An arginine on one of the target's helices stood out at this site, held by both the backbone and the acidic side chains of the starting nanobody. The target was a bacterial LuxR family transcriptional regulator. All structures and binding effects here are computed estimates, and only experiments could confirm them.

Target sequence: MMINDQTPTVFLVDDDPSARRGLSRVIRIAGFNVMAFASAEDFLASPHHNGPGCIVLDVKMPGLSGLDLQAEMTKKACAMPIIFVSGHSDVPTTAEAMKEGAVDFLTKPVDRDHLLQAIRTALDNDRAGRQAHAELEQIRTKLDKLTPREFEVMRFVVAGLLNKQIAYKLGIAEDTVKIHRGRMMSKMDVVSVADLVRLTQKAGIEPADPDVS

Starting nanobody: QVQLVESGGGLVQPGGSLRLSCAASGSIVSKQAMGWYRQAPGKQRELVAHILIGDTTYYADSVKGRFTISRDNAKNTVYLQMNSLKPEDTAVYYCNEGGGVYVNGDDDDDDEDVSWGQGTQVTVSS

Predicted structure:
Amino acid sequence: MMINDQTPTVFLVDDDPSARRGLSRVIRIAGFNVMAFASAEDFLASPHHNGPGCIVLDVKMPGLSGLDLQAEMTKKACAMPIIFVSGHSDVPTTAEAMKEGAVDFLTKPVDRDHLLQAIRTALDNDRAGRQAHAELEQIRTKLDKLTPREFEVMRFVVAGLLNKQIAYKLGIAEDTVKIHRGRMMSKMDVVSVADLVRLTQKAGIEPADPDVS
Amino acid sequence: QVQLVESGGGLVQPGGSLRLSCAASGSIVSKQAMGWYRQAPGKQRELVAHILIGDTTYYADSVKGRFTISRDNAKNTVYLQMNSLKPEDTAVYYCNEGGGVYVNGDDDDDDEDVSWGQGTQVTVSS
């Protein structure tokens, strides 16, 4: 499945009108789409943050702070990258933002080149994350086609068991295991166990424990 | 300085449709974010719709599902198709270019890089 190739948007959240205008201009002149919000609440109420993009985010704002917005995005399982901008930086605030996954933390007055590079990095991260999610959804679609028995056989195959060993564990004929394995490999669209291991690792599928009946 | 000319306004009954046009004097429609705003008497100018570089669109909640913004780069024109019109949609409609979307409408008025048209009146009444 292909990710929507929608042009990304830089979302700017800053309660200071002068900073919003100035930063919006820098971002716009560099050729990026920008959408500016006066508060974290206004940004959260907007459906626009569901598309591809990144957030340039002031740390200190009335109401919800920038760190509060970062936490809210995590709670919503939104992986949009965040770049913080602050009028002053202190080590605890910077460390917390970066620990929680911010792409960068910039001090006002913001250096134009540093901001634009942070935006490029953030947009690359967003594209990569969206592509990884699309790949996982394709794997999950294939997994959904497996019968429960085919799924069981798959877990033993990735654990390294031979057909005879799987047959013993499941209490069925070895030829029956071969049929399930063949159907599973076909539905997973793989021709080798190595490829199957790679797909199942990406999807977080645990190999069967060979010591457990 | 880019000149923007809105047209297509008029009087229409509730439930009716209009299409507004915003013609630009230069080849800027494909290179800039373009937007439609409206201002009713005694009210602040408010965002209606934006179309960004790459044709991503944004709509105010009050018009979502009823209005569609589009552009024709060959004609250097931005359109606003307005369907299911309501008396609340009565306003002067303005197009702009070069600005970001500001949730507080006052920011767009102060942005020296934003060009505005003269406006076109839309009146929805029975």

That arginine was R28 (numbering is sequential along each chain, with no antibody scheme). Aspartates in the binder's CDR3 formed salt bridges with it and with target R20, R21 and R25. Earlier in CDR3, V101 and V103 paired backbone to backbone with A36 on a target strand, while CDR2 lay against target N33, M35 and H48.

The first mutant carried Y102→H, replacing a CDR3 tyrosine that rested on target A36. With this change, the binder's predicted engagement was impaired. No reliable pose emerged, though the smaller, more polar ring may have supported the loop less well in this background.

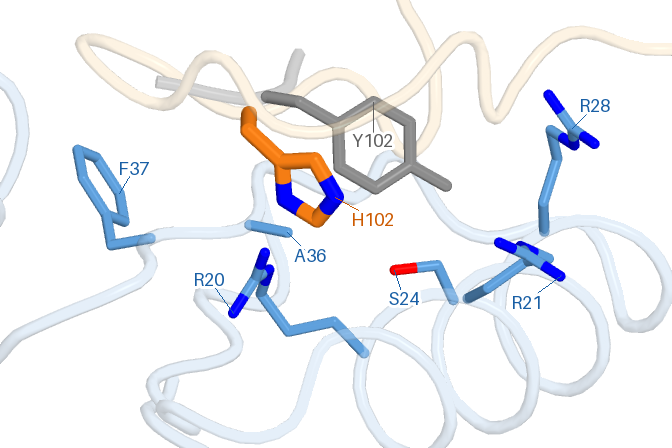
Y102→H near target R20, S24 and A36, with the old side chain gray, the new one orange and target residues blue. The close-ups each come from a single predicted structure, whose polar contacts are dashed; some don't hold up in repeat predictions, and the text doesn't count them.

G99→S and E112→T came together in CDR3, where G99 grazed target R28 and E112 had no lasting contact. The mutant was predicted to underperform the running best. It could not be placed with confidence, and neither change could be blamed alone.

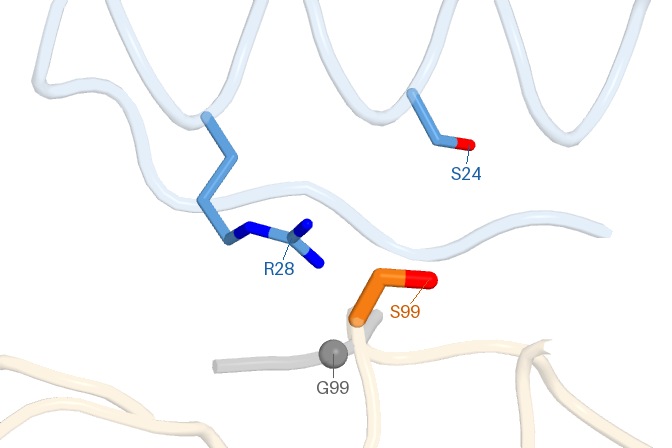
G99→S near target S24 and R28.

V101→Y replaced the CDR3 valine that lay against target M35 and bonded through its backbone to A36. Contact with the target was expected to weaken. The pose was uncertain, but a bulky ring plausibly fitted poorly where the backbones approached closely.

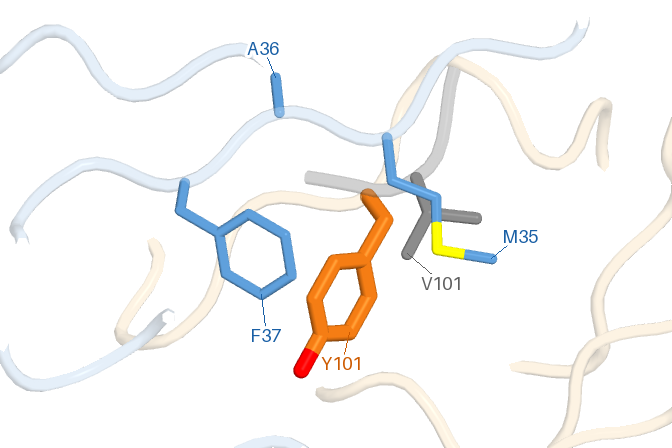
V101→Y beside target M35, A36 and F37.

M34→T altered a CDR1 residue with no persistent target contact. Predicted engagement was enhanced, and this became the running best. The threonine also stayed off the target, and binder V101 and V103 lost their backbone bonds to A36, so the contacts did not explain the gain.

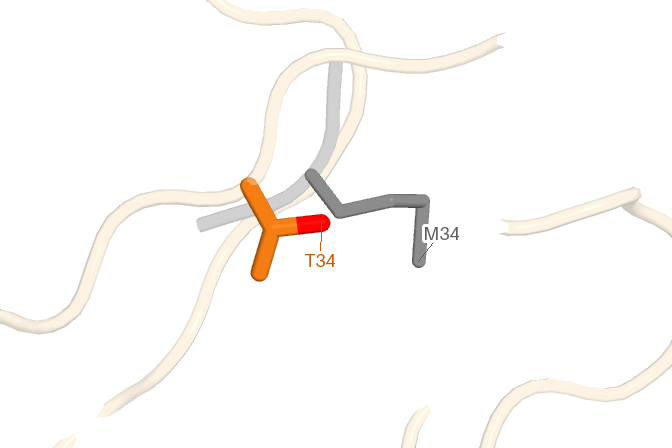
M34→T, with no target residue close enough to draw.

The next mutant combined T56→H in CDR2 with Y102→M. T56 brushed target Q6 and T7, while Y102 touched A36 and now hydrogen-bonded to S24. The binder was predicted to perform like the running best, and neither change was kept. H56 lay against Q6 and T7 and bonded to the backbone of target D5 and T7, while M102 stayed on A36. CDR3 regained its strand pairing, but binder D110 no longer leaned on target R21. Gains and losses may have cancelled.

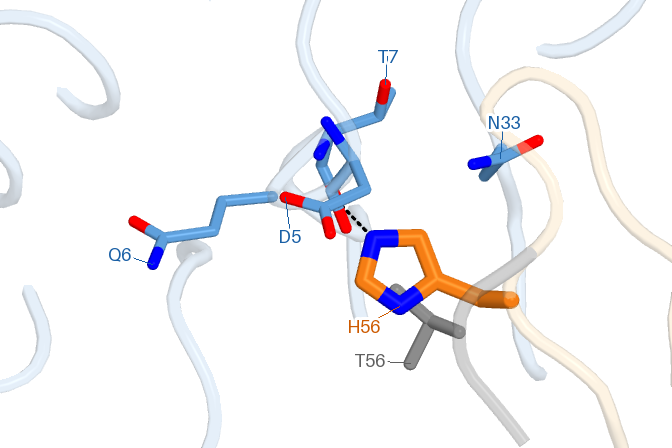
T56→H beside target D5, Q6, T7 and N33.

I28→T changed a CDR1 residue outside the interface. Binding was expected to persist essentially unchanged, and the running best stood. The threonine found no partner either, which probably explained the indifference.

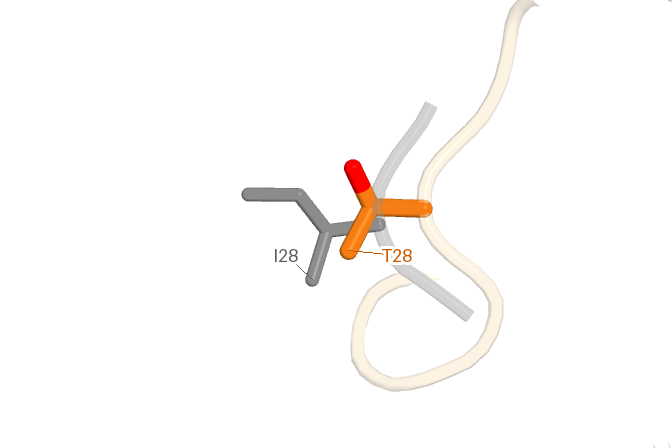
I28→T, with no target residue within drawing range.

Y102→E put an acid in place of the tyrosine contacting target S24 and A36. Modelled engagement improved, and the change was carried forward with T34. The pose shifted, and E102 formed a salt bridge with target R20 as binder D107 lost its own. The backbone of binder T57 bonded to target H48, V101 paired with target V34 and A36, and D110 ceased to lie against R21. A carboxylate suits this arginine-rich helix, although the benefit may also have come from the wider rearrangement.

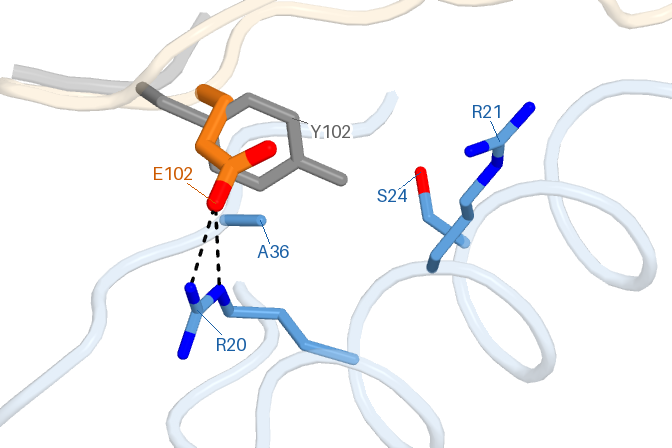
Y102→E near target R20, R21, S24 and A36.

V103→A trimmed a CDR3 valine that, in this pose, sat against target F37 and shared a backbone bond with A36. The mutant was predicted to fall far below the running best, and it had no dependable pose. Alanine offers less hydrophobic surface and favors extended strands less than valine, and either could have mattered.

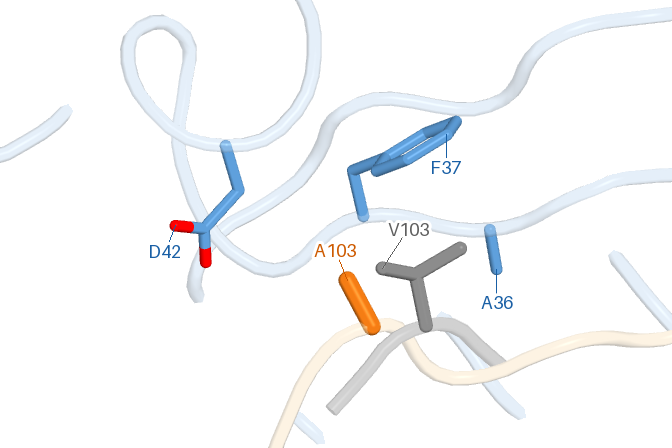
V103→A near target A36, F37 and D42.

G99→L added a large side chain to the CDR3 glycine skimming target R28. Contact was expected to weaken sharply. No convincing complex was found, but the loop may have needed glycine's small size or flexibility, consistent with the earlier mutant containing S99.

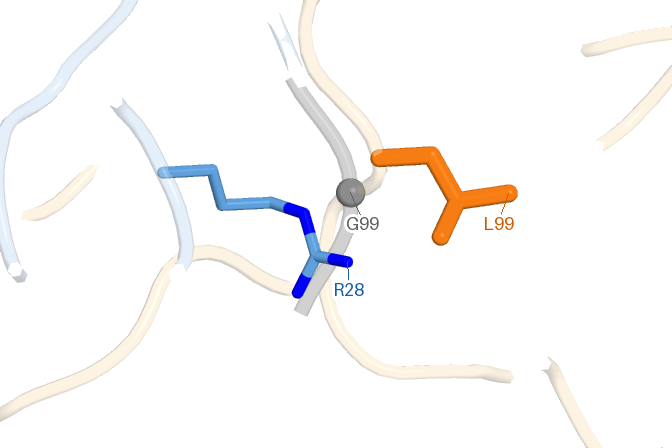
G99→L beside target R28.

Y58→K and V103→R placed positive charges where CDR2 met target H48 and CDR3 met A36 and F37. Predicted engagement was severely impaired, with no trustworthy pose. Lost hydrophobic contact and repulsion from the target's arginines were both plausible, but the two changes could not be separated.

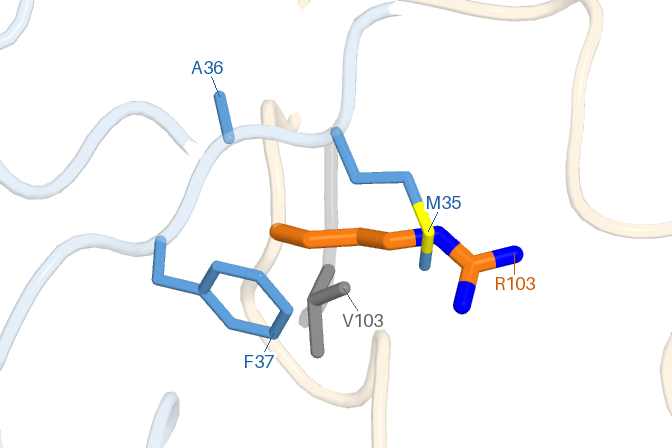
V103→R beside target M35, A36 and F37.

Y58→Q, on its own, removed the CDR2 ring resting on target H48. This binder was predicted to underperform the running best by a wide margin. Its placement was unresolved, but a flexible amide probably could not replace a flat aromatic surface against the histidine.

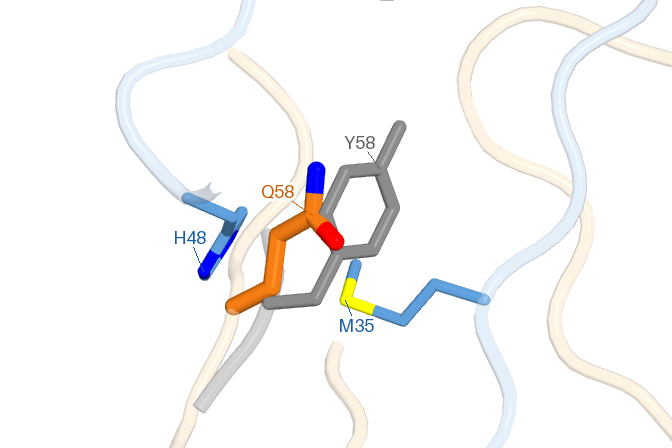
Y58→Q near target M35 and H48.

G54→Y enlarged a CDR2 glycine that lightly touched target T7. Binding was expected to weaken greatly, and no pose was credible. Tyrosine may have crowded the interface or strained a turn that relied on glycine.

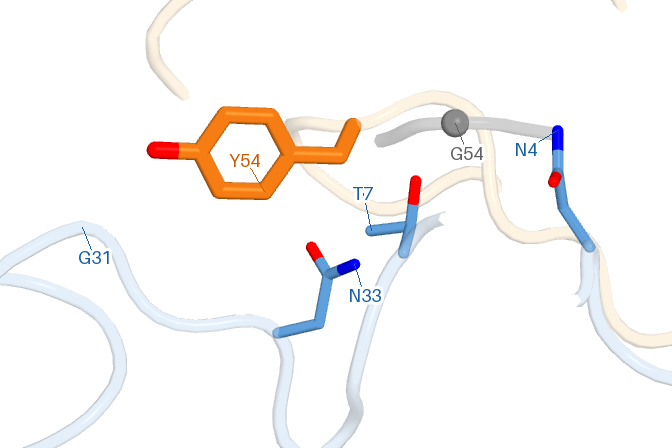
G54→Y near target N4, T7, G31 and N33.

A33→S in CDR1 was paired with E102→H. A33 had no regular target contact, whereas E102 held the salt bridge to R20. Predicted engagement was enhanced, and the mutant became the running best. S33 stayed off the target, and H102 settled against A36 without the salt bridge, which offered no clear reason for the gain. Histidine here had fared worse in the starting binder, so its value may have depended on S33 or T34, or the serine may have supplied the benefit.

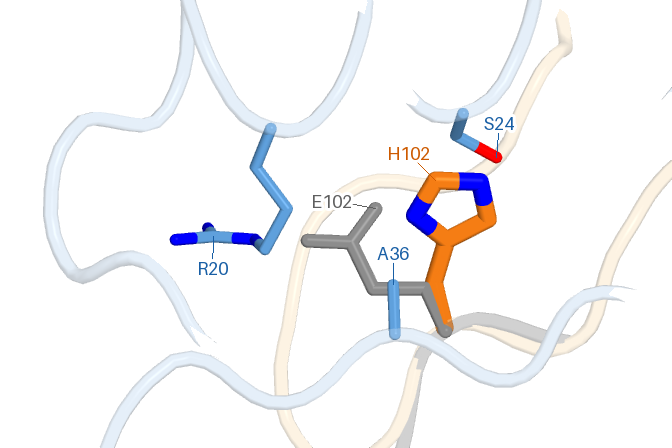
E102→H near target R20, S24 and A36.

V101→M and D110→Q both fell in CDR3. V101 paired with the backbone of target V34 and A36 and touched M35, while D110 only grazed R21. The mutant was computed to trail the running best badly, and its contacts could not be assigned. Losing a strand-favoring valine, a negative charge or both could have been responsible.

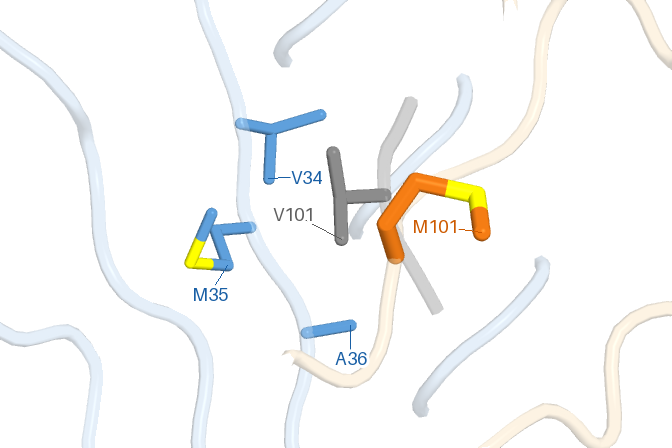
V101→M beside target V34, M35 and A36.

G98→T and G100→S replaced CDR3 glycines. The backbone of G98 bonded to target R28, and G100 brushed R28 and V34. With both applied, contact was expected to weaken greatly. No reliable pose resulted; either side chain might have disturbed the loop's passage past R28.

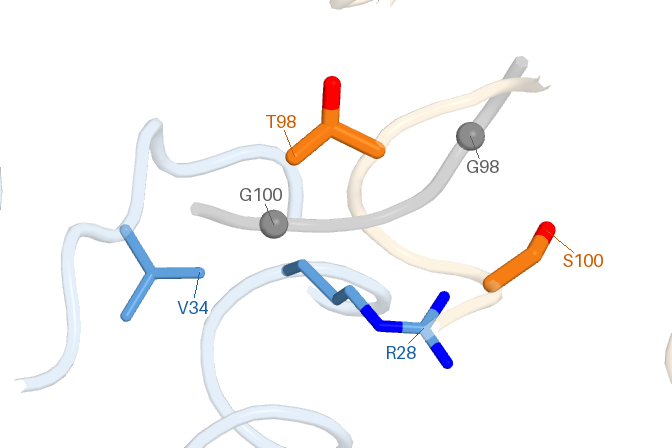
G98→T and G100→S, laid onto the earlier design's pose, near target R28 and V34.

The best design overall carried A33→S, M34→T and Y102→H. It was predicted to bind far better than the start, with moderate confidence in its modelled interface.

Final nanobody: QVQLVESGGGLVQPGGSLRLSCAASGSIVSKQSTGWYRQAPGKQRELVAHILIGDTTYYADSVKGRFTISRDNAKNTVYLQMNSLKPEDTAVYYCNEGGGVHVNGDDDDDDEDVSWGQGTQVTVSS

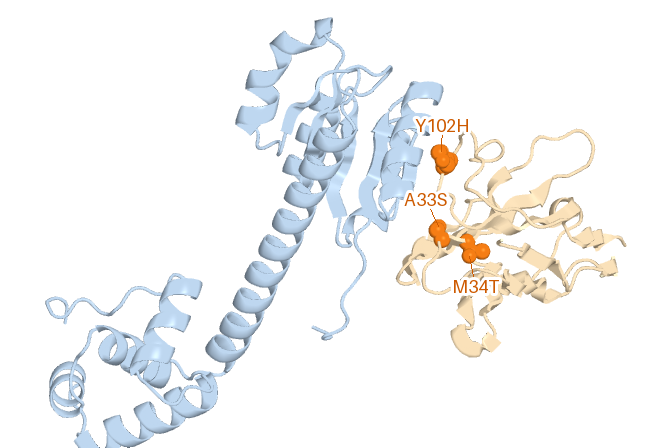
The whole final complex, with the target pale blue, the binder pale orange and side chains that differ from the start as orange spheres.

The predictions favored a binder that paired CDR3 with the target's strand, using compact, branched valines at 101 and 103 against target M35 and F37. In CDR2, aromatic Y58 met target H48, and L52 and I53 held N33. Acidic side chains faced the target's helix, with binder D106, D108, D111 and D113 bridging to the patch of R21, R25 and R28, although these aspartates were never varied.

Position 102 accepted several side chains depending on context, and histidine accompanied by small, polar S33 and T34 away from the interface did best. The predictions argued against resizing the valines, removing the ring at 58, placing positive charges at 58 and 103 together, or adding bulk at binder G54 and G99 or at G98 and G100 jointly.